The binder covers a mostly helical surface of an HxlR family transcriptional regulator from Chitinophaga, where a nonpolar strip runs into a glycine-containing loop amid charged and polar side chains. All structures and outcomes here are computed, with no experiment behind them.

Target sequence: MRKENSTNALNAQELYETCGMAIALRILGGRWKPGIIWNLAQGRIRYGQLKALIPNISERMLIQQLKELEKYGFVERFVFPEVPPRVEYALTEEGKTLIPIVQALAAWGDSQRDKIKLPV

Starting binder: GPWENVTEEEEIEADNTFNKLLDEVIELILRLMNEKLSPELTQAVNDLIEKVEDFGKKAPWYAFPAMLMIAIIQAGFKAKIRQSIAEAAEEN

This is the structural model for those sequences.
Amino acid sequence: MRKENSTNALNAQELYETCGMAIALRILGGRWKPGIIWNLAQGRIRYGQLKALIPNISERMLIQQLKELEKYGFVERFVFPEVPPRVEYALTEEGKTLIPIVQALAAWGDSQRDKIKLPV
Amino acid sequence: GPWENVTEEEEIEADNTFNKLLDEVIELILRLMNEKLSPELTQAVNDLIEKVEDFGKKAPWYAFPAMLMIAIIQAGFKAKIRQSIAEAAEEN
């Protein structure tokens, strides 16, 4: 078997890591999913509240994004039989693994506030 | 400038294309891991880069993620070339 840290083992590891980068980009590289994850980090919330917290997203787009996150196993949907029915969303345990990543991005951006010229 | 005039249909279509292209990138990297370098594999790399470039032009609000996809493809291809050179050297 090939030894770890051989030239071919290092090249194979590098190839494997590019796959992980592409997977991460699927979730974090889009326009809407990072903001959805950010707002669900505080816990389970109602659909209407989530939509209100994401400026300029349409209902169709938010529903599509939530369905994709549900399909990927990061978000869970809850329907309560009230009149009218209440729909809530939460991060799954796997989805919670994304919280420190988005928090780190926000913290880094906050640390750059005084160095970066921002629009008023 | 800002992309405030993008229609809902354009946003939905771009999101679908973005996800499809990332599936193609992942599949291409798996091919790079499992196949010997060949003219056909090299052409597949070039073809996917062109598709991603075209997507970034048609959906400019995805230009940054499109550039990252290209960088990922190029990094994988470079690693494959180095692997192939090392394998040829060991055989000789």
């Amino acid at each position: 078997m090939r030894k770890e840290n051989s030239t071919n083992a290092l090249n194979a590891q590098e190839l494997y890591e590019t796959c992980g980068m592409a997977i991460a980009l699927r979730i974090l590289g889009g326009r809407w999913k990072p903001g959805i994850i950010w707002n669900l980090a505080q816990g389970r919330i109602r659909y209407g509240q989530l939509k209100a917290l994401i400026p300029n997203i349409s209902e169709r787009m938010l529903i599509q994004q939530l369905k994709e996150l549900e399909k990927y196993g990061f978000v869970e949907r809850f329907v309560f039989p009230e009149v009218p029915p209440r729909v809530e969303y939460a991060l799954t345990e796997e989805g919670k693994t994304l919280i420190p990543i988005v928090q780190a991005l926000a913290a880094w951006g906050d640390s750059q506030r005084d160095k970066i010229k921002l629009p008023v | 400038g800002p992309w405030e005039n993008v229609t809902e249909e354009e946003e939905i279509e771009a999101d679908n294309t973005f996800n499809k292209l990332l599936d193609e990138v992942i599949e291409l990297i798996l091919r790079l891991m499992n196949e010997k370098l060949s003219p056909e594999l090299t052409q597949a790399v070039n073809d996917l880069i062109e598709k991603v470039e075209d997507f970034g032009k048609k959906a400019p609000w995805y230009a940054f993620p499109a550039m990252l996809m290209i960088a990922i493809i190029q990094a994988g291809f470079k690693a494959k070339i180095r692997q192939s050179i090392a394998e040829a050297a060991e055989e000789n």

The binder meets this surface with helices 1 and 3. Each round mutates the reference, meaning the best binder so far.

Round 1 changes Gln83 to Tyr and Glu87 to His in helix 3, where Gln83 rests on target Asn11 and Glu87 grazes target Asn8. After these mutations, predicted affinity is about the same, so the reference stays. Tyr83 also reaches target Asn8, apparently to little effect.

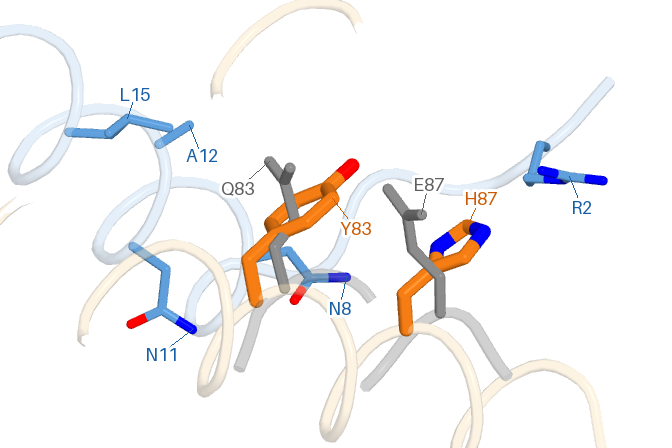
Gln83 to Tyr and Glu87 to His near target Asn8 and Asn11, with old side chains gray, new ones orange and target residues blue. The close-ups each come from a single predicted structure, whose polar contacts are dashed; only those that persist from model to model count as bonds in the text.

Round 2 changes Glu8 to Leu, Asp15 to Lys and Phe18 to Val in helix 1. The originals respectively form a salt bridge with target Arg60, hydrogen-bond to target Gln64 and Gln65, and cover target Leu25, Gly29 and Gly30. The variant is dropped, with far worse predicted binding. No reliable placement emerges, perhaps because a charge pair and an aromatic ring disappear together.

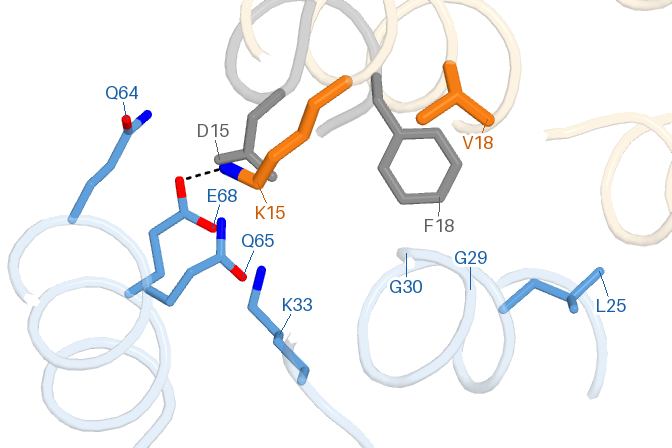
Asp15 to Lys and Phe18 to Val near target Gly29, Gln64 and Gln65.

Round 3 changes Glu11 to Asp, Ile12 to Leu and Pro65 to Tyr. Glu11 bonds to target Arg31 and Trp32, Ile12 lies against target Arg60 and Met61, and Pro65, in helix 3, touches target Gly29. Once these are made, the modelled interaction is greatly strengthened, and all three enter the reference. Asp11 keeps its bonds and nestles against target Trp32 and Met61, while Leu12 keeps the same partners. Tyr65 covers target Leu25, Gly29 and Gly30 and hydrogen-bonds to the Gly30 backbone. Glycines leave backbone accessible to a ring, which may help, though the credit cannot be divided.

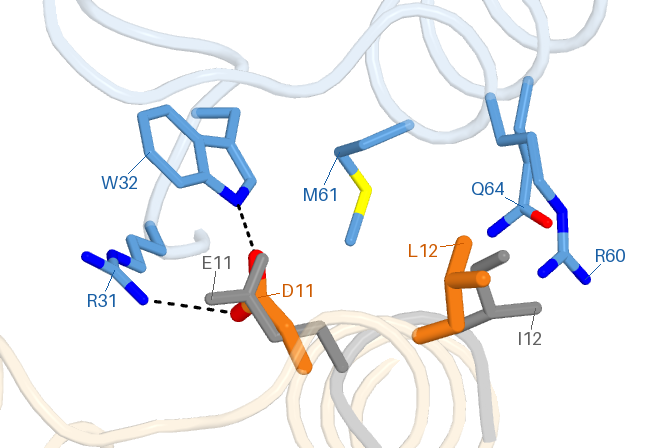
Glu11 to Asp and Ile12 to Leu near target Arg31, Trp32 and Met61.

Round 4 changes Ile29 to Leu and Met33 to Arg in helix 1. Ile29 sits on target Thr18 and Cys19, and Met33 on target Leu15 and Tyr16. The predicted interaction loses much of the reference's strength, and the variant is discarded. Its position on the target is uncertain; a charge on this nonpolar patch is a plausible cause.

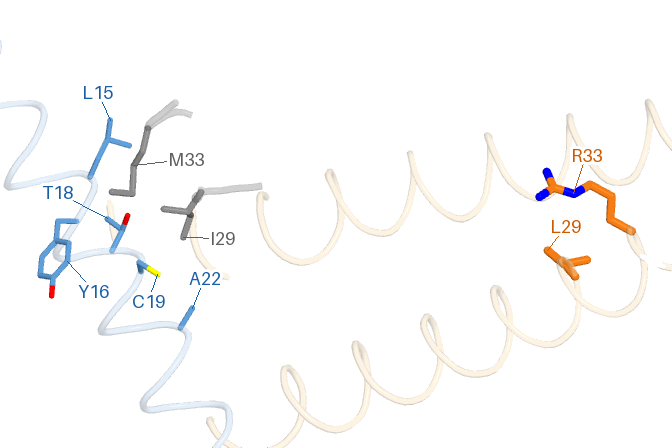
Ile29 to Leu and Met33 to Arg, laid onto the earlier pose near target Leu15 and Cys19.

Round 5 changes Asp15 to Tyr, Asn16 to Asp and Ala86 to Glu. Asp15 bonds to the target glutamines but lies near like-charged target Glu68, Asn16 bonds to target Gln64, and Ala86 skims target Thr7 and Asn8. Afterward, computed affinity is lower, and the reference stands. Tyr15 hydrogen-bonds to target Lys33 and Glu68, but binder Asn19 loses its Glu68 bond and Asp16 loses steady contact. Tyr15 and Asn19 may be competing.

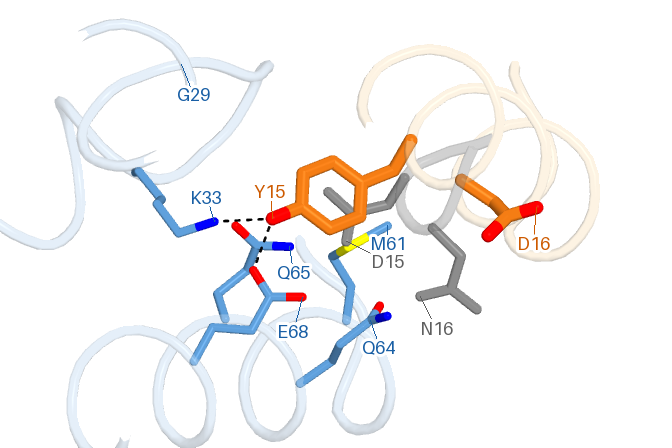
Asp15 to Tyr and Asn16 to Asp near target Lys33, Gln64 and Glu68.

Round 6 changes Leu22 to Tyr, Asp23 to Leu and Ile29 to Met. Leu22 contacts target Leu25 and Arg26, Asp23 pairs with that arginine, and Ile29 covers target Thr18 and Cys19. This variant is rejected, as it is expected to bind far worse. Tyr22 keeps its partners, but Leu23 cannot form the salt bridge and Met29 leaves target Thr18, both plausible costs.

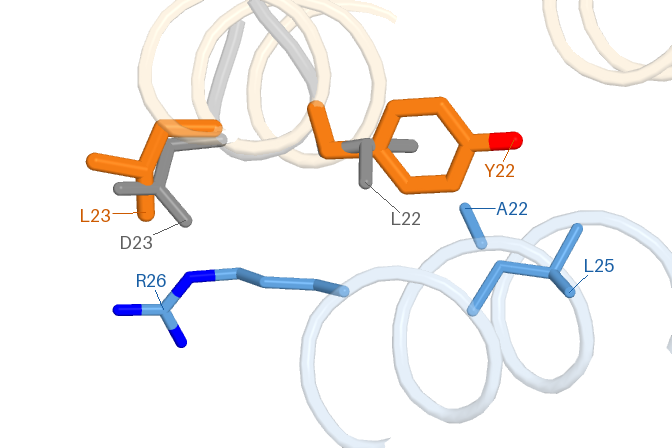
Leu22 to Tyr and Asp23 to Leu near target Leu25 and Arg26.

Round 7 changes Phe18 to Met, Leu68 to Lys and Gln83 to His. These touch, respectively, the target's glycines, its Leu25, and its Asn8 and Asn11. With them made, the predicted interaction is badly undermined, so none is kept. His83 retains its contacts, but Met18 loses target Gly29 and Lys68 hardly reaches target Leu25, suggesting weakened nonpolar packing.

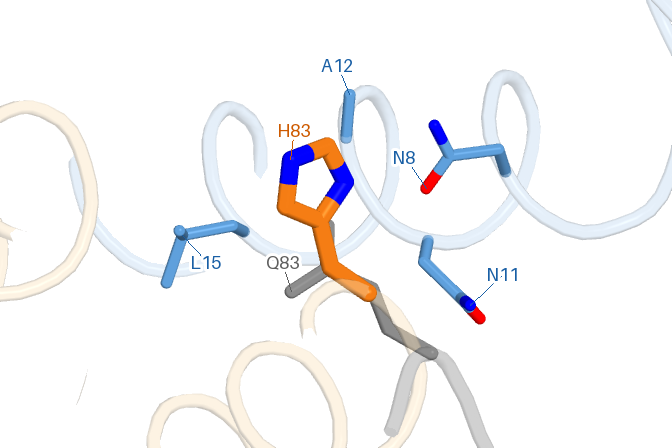
Gln83 to His near target Asn8 and Asn11.

Round 8 changes Asp11 to Gln, Ala75 to Thr and Ala86 to Tyr. Asp11 holds target Arg31 and Trp32, while the helix 3 alanines brush target Glu14 and Thr18, and Thr7 and Asn8, respectively. The modelled interaction falls far below the reference, which remains. Thr75 packs closer and Tyr86 bonds to target Asn5, but neutral Gln11 gives up the salt bridge and the tryptophan bond, probably the greater loss.

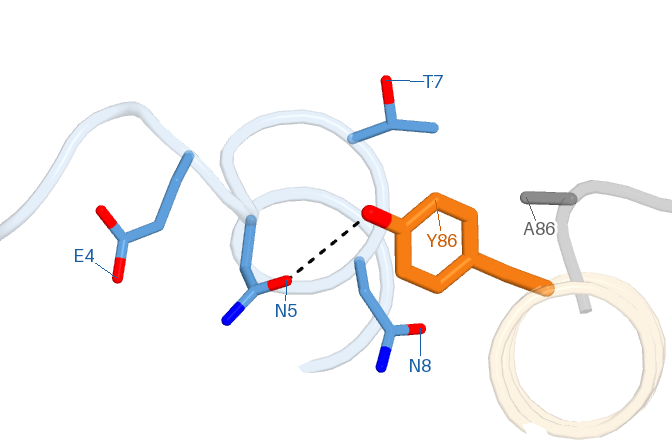
Ala86 to Tyr near target Asn5 and Asn8.

Round 9 changes Glu8 to Asp, Ile26 to Leu and Glu90 to Asp. Glu8 engages target Ser58 and Arg60, Ile26 covers target Ala22 and Ile23, and Glu90 grazes target Asn8. After the swaps, predicted affinity is lower, and they are set aside. Leu26 adds target Cys19 and Asp90 meets target Met1. The shorter Asp8 keeps its bonds but loses its packing, which may matter.

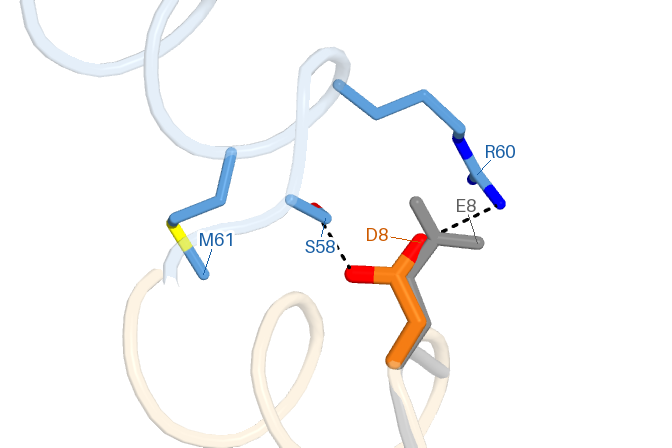
Glu8 to Asp near target Ser58 and Arg60.

Round 10 changes Asp15 to Tyr, beside the target glutamines, and Met33 to Arg, on target Leu15 and Tyr16. The variant is dropped for worse computed binding. Tyr15 again takes target Glu68 as binder Asn19 loses it. Arg33 finds no lasting partner and binder Leu32 leaves target Leu15, so charge seems ill suited here.

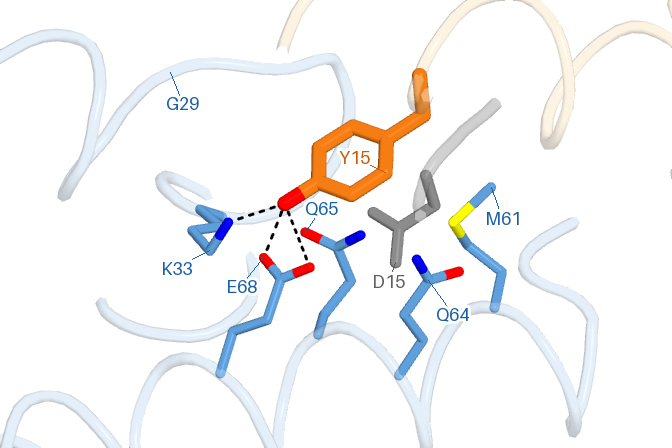
Asp15 to Tyr near target Lys33 and Glu68.

Round 11 changes Glu8 to Gln, Ile29 to Phe and Ala75 to Asn. Glu8 pairs with target Arg60, Ile29 lies on target Thr18 and Cys19, and Ala75 skims that threonine. Once they are made, the predicted interaction is weakened, leaving the reference in place. Phe29 additionally reaches target Leu15, but Gln8 loses Arg60, suggesting that its charge matters.

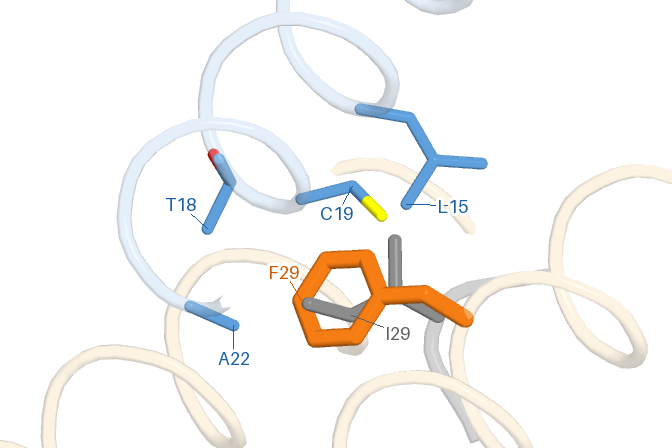
Ile29 to Phe near target Leu15, Thr18 and Cys19.

Round 12 changes Asn5 to Asp, Asp15 to Tyr and Asn19 to Ala. Asn5, in a loop, has no stable contact, Asp15 bonds to the target glutamines, and Asn19 bonds to target Arg26 and Glu68. The modelled interaction gains strength, and this becomes the reference. Tyr15 bonds to target Lys33 and Glu68 and lies against Met61 and Gln65, while binder Tyr62 gains a bond to the target Arg31 backbone. Small Ala19 may let the tyrosine replace a repelled acid without competition, though Asp5, still out of contact, could contribute.

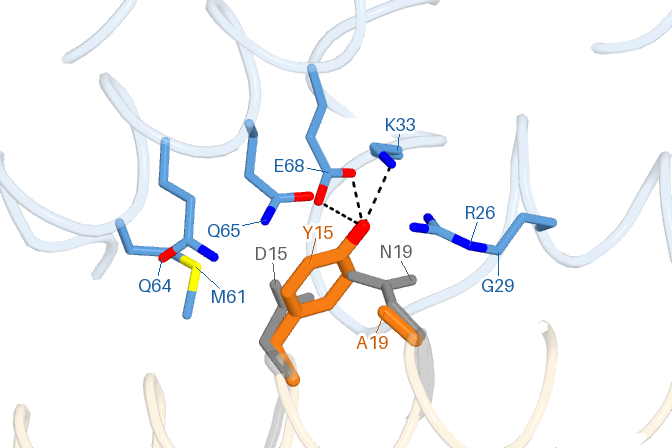
Asp15 to Tyr and Asn19 to Ala near target Arg26, Lys33 and Glu68.

Round 13 changes Val6 to Ile, Asn16 to Asp and Ala86 to Glu. Val6, in a loop, brushes target Arg31, Asn16 bonds to target Gln64, and Ala86 grazes target Thr7. Afterward, expected affinity is about the same, and nothing is carried forward. Asp16 loses its bond while Glu86 settles on target Thr7; both effects may be minor.

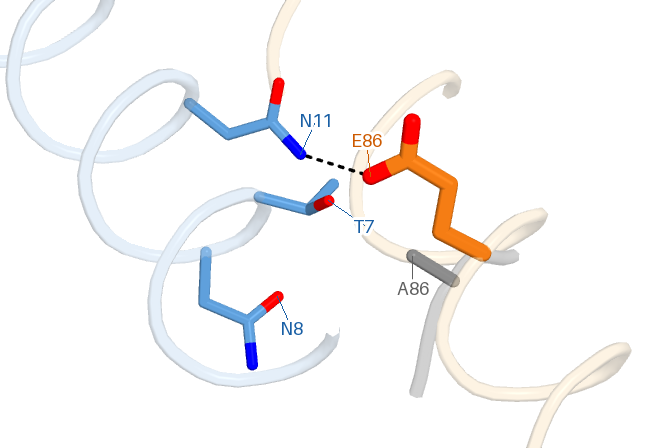
Ala86 to Glu near target Thr7 and Asn8.

Round 14 again changes Asn16 to Asp and Ala86 to Glu, now with Val25 to Leu, at a position skimming target Ala22. The variant shows no real predicted gain or loss, so the reference stays. Asp16 keeps its bond this time and binder Leu25 meets target Ala22, but binder Tyr62 leaves target Arg31, possibly offsetting that.

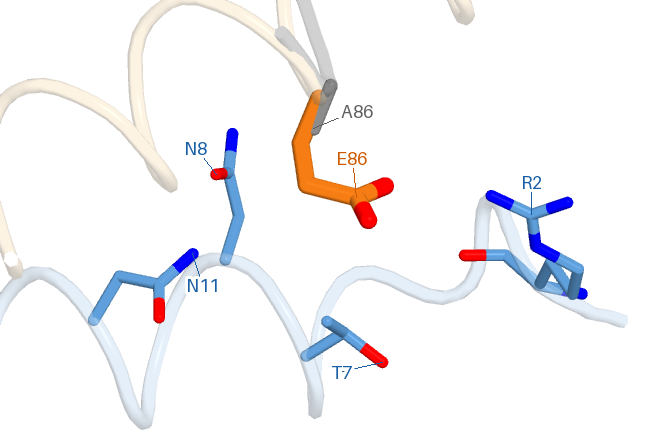
Ala86 to Glu near target Thr7, Asn8 and Asn11.

Round 15 changes Tyr15 to Ile, Tyr65 to Asp and Leu68 to Val. Tyr15 bonds to target Lys33 and Glu68, Tyr65 covers the target's glycines and Leu25, and Leu68 shares that leucine. With these made, the computed interaction is severely undermined, and they are discarded. Val68 holds its contact, but Ile15 touches only target Trp32, and Asp65 keeps the backbone bond while covering less. Losing both rings probably explains much of this.

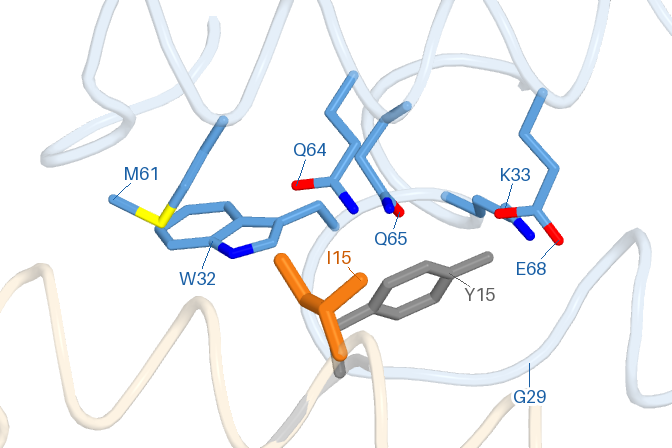
Tyr15 to Ile near target Trp32, Lys33 and Glu68.

Round 16 changes Ala19 to Val, Met33 to Glu and Gly76 to Pro. Ala19 brushes target Arg26, Met33 covers target Leu15 and Tyr16, and Gly76 skims target Leu15 and Thr18. The predicted interaction loses strength against the reference, which stands. Val19 packs against target Arg26, but Glu33 loses target Tyr16, and proline, lacking a backbone NH, may distort helix 3.

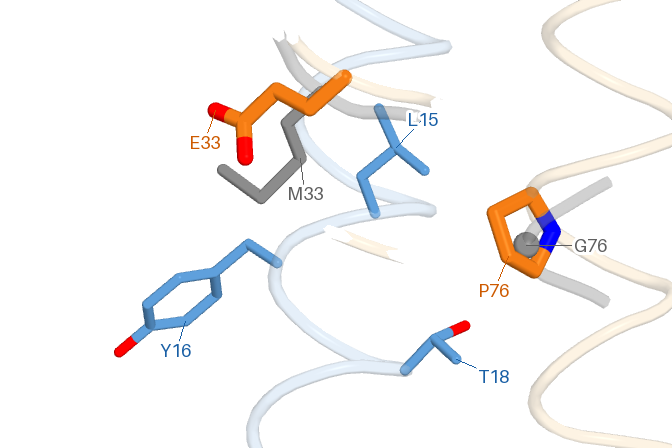
Met33 to Glu and Gly76 to Pro near target Leu15 and Tyr16.

Round 17 changes Leu22 to Ala, on target Leu25 and Arg26, and Ile29 to Leu, on target Thr18 and Cys19. After this pair, predicted affinity is higher, and both join the reference. Leu29 keeps the same partners. Binder Ala22 releases target Leu25, which binder Phe18 and Met69 now touch, so the smaller residue may let its neighbors settle closer.

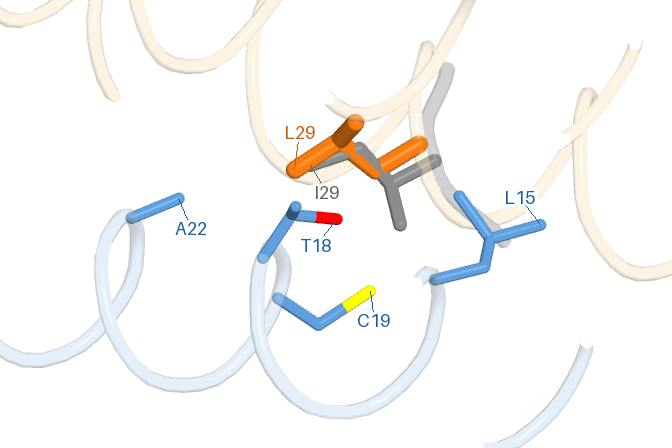
Ile29 to Leu near target Thr18 and Cys19.

Round 18 changes Glu8 to Lys, Ala22 to Lys and Glu90 to Ala. These contact target Arg60, Arg26 and Glu4, respectively. The variant is dropped, with far worse modelled binding. No dependable arrangement is found, plausibly because each lysine would face a target arginine.

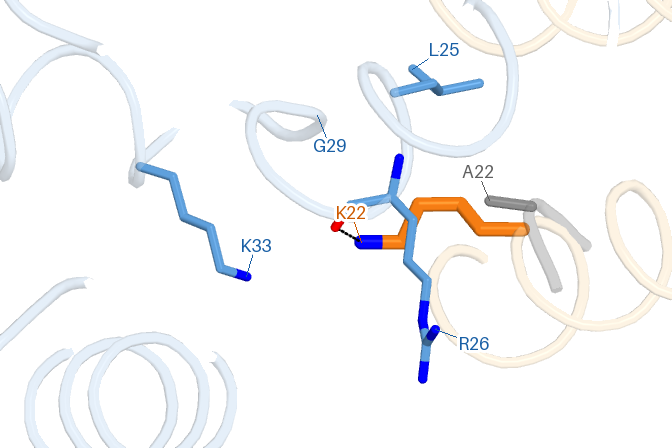
Ala22 to Lys near target Leu25 and Arg26.

The best design overall comes from round 17, combines the mutations of rounds 3, 12 and 17, and is predicted to bind far better than the start.

Final binder: GPWEDVTEEEDLEAYNTFAKLADEVIELLLRLMNEKLSPELTQAVNDLIEKVEDFGKKAPWYAFYAMLMIAIIQAGFKAKIRQSIAEAAEEN

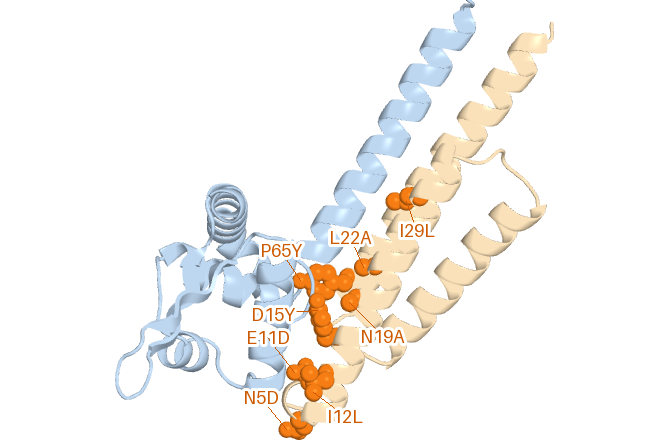
The final complex, with the target pale blue, the binder pale orange and side chains that differ from the start as orange spheres.

Because mutations came in groups, individual roles remain inferences. The predictions favor acids at binder positions 8, 11 and 23, facing target Arg60, Arg31 and Arg26. They favor binder Phe18 and Tyr65 over the target's glycine loop, and binder Tyr15 reaching target Lys33 and Glu68, accompanied by a small residue at 19. Along the target's strip from Leu15 to Leu25, they favor nonpolar side chains at binder positions 26, 29, 33 and 68, with alanine at 22. Extra contacts around binder positions 83 to 87 bring no evident gain. They disfavor neutralizing the three acids, facing the target's arginines with lysine, putting charge at binder positions 33 or 68, and placing proline within helix 3.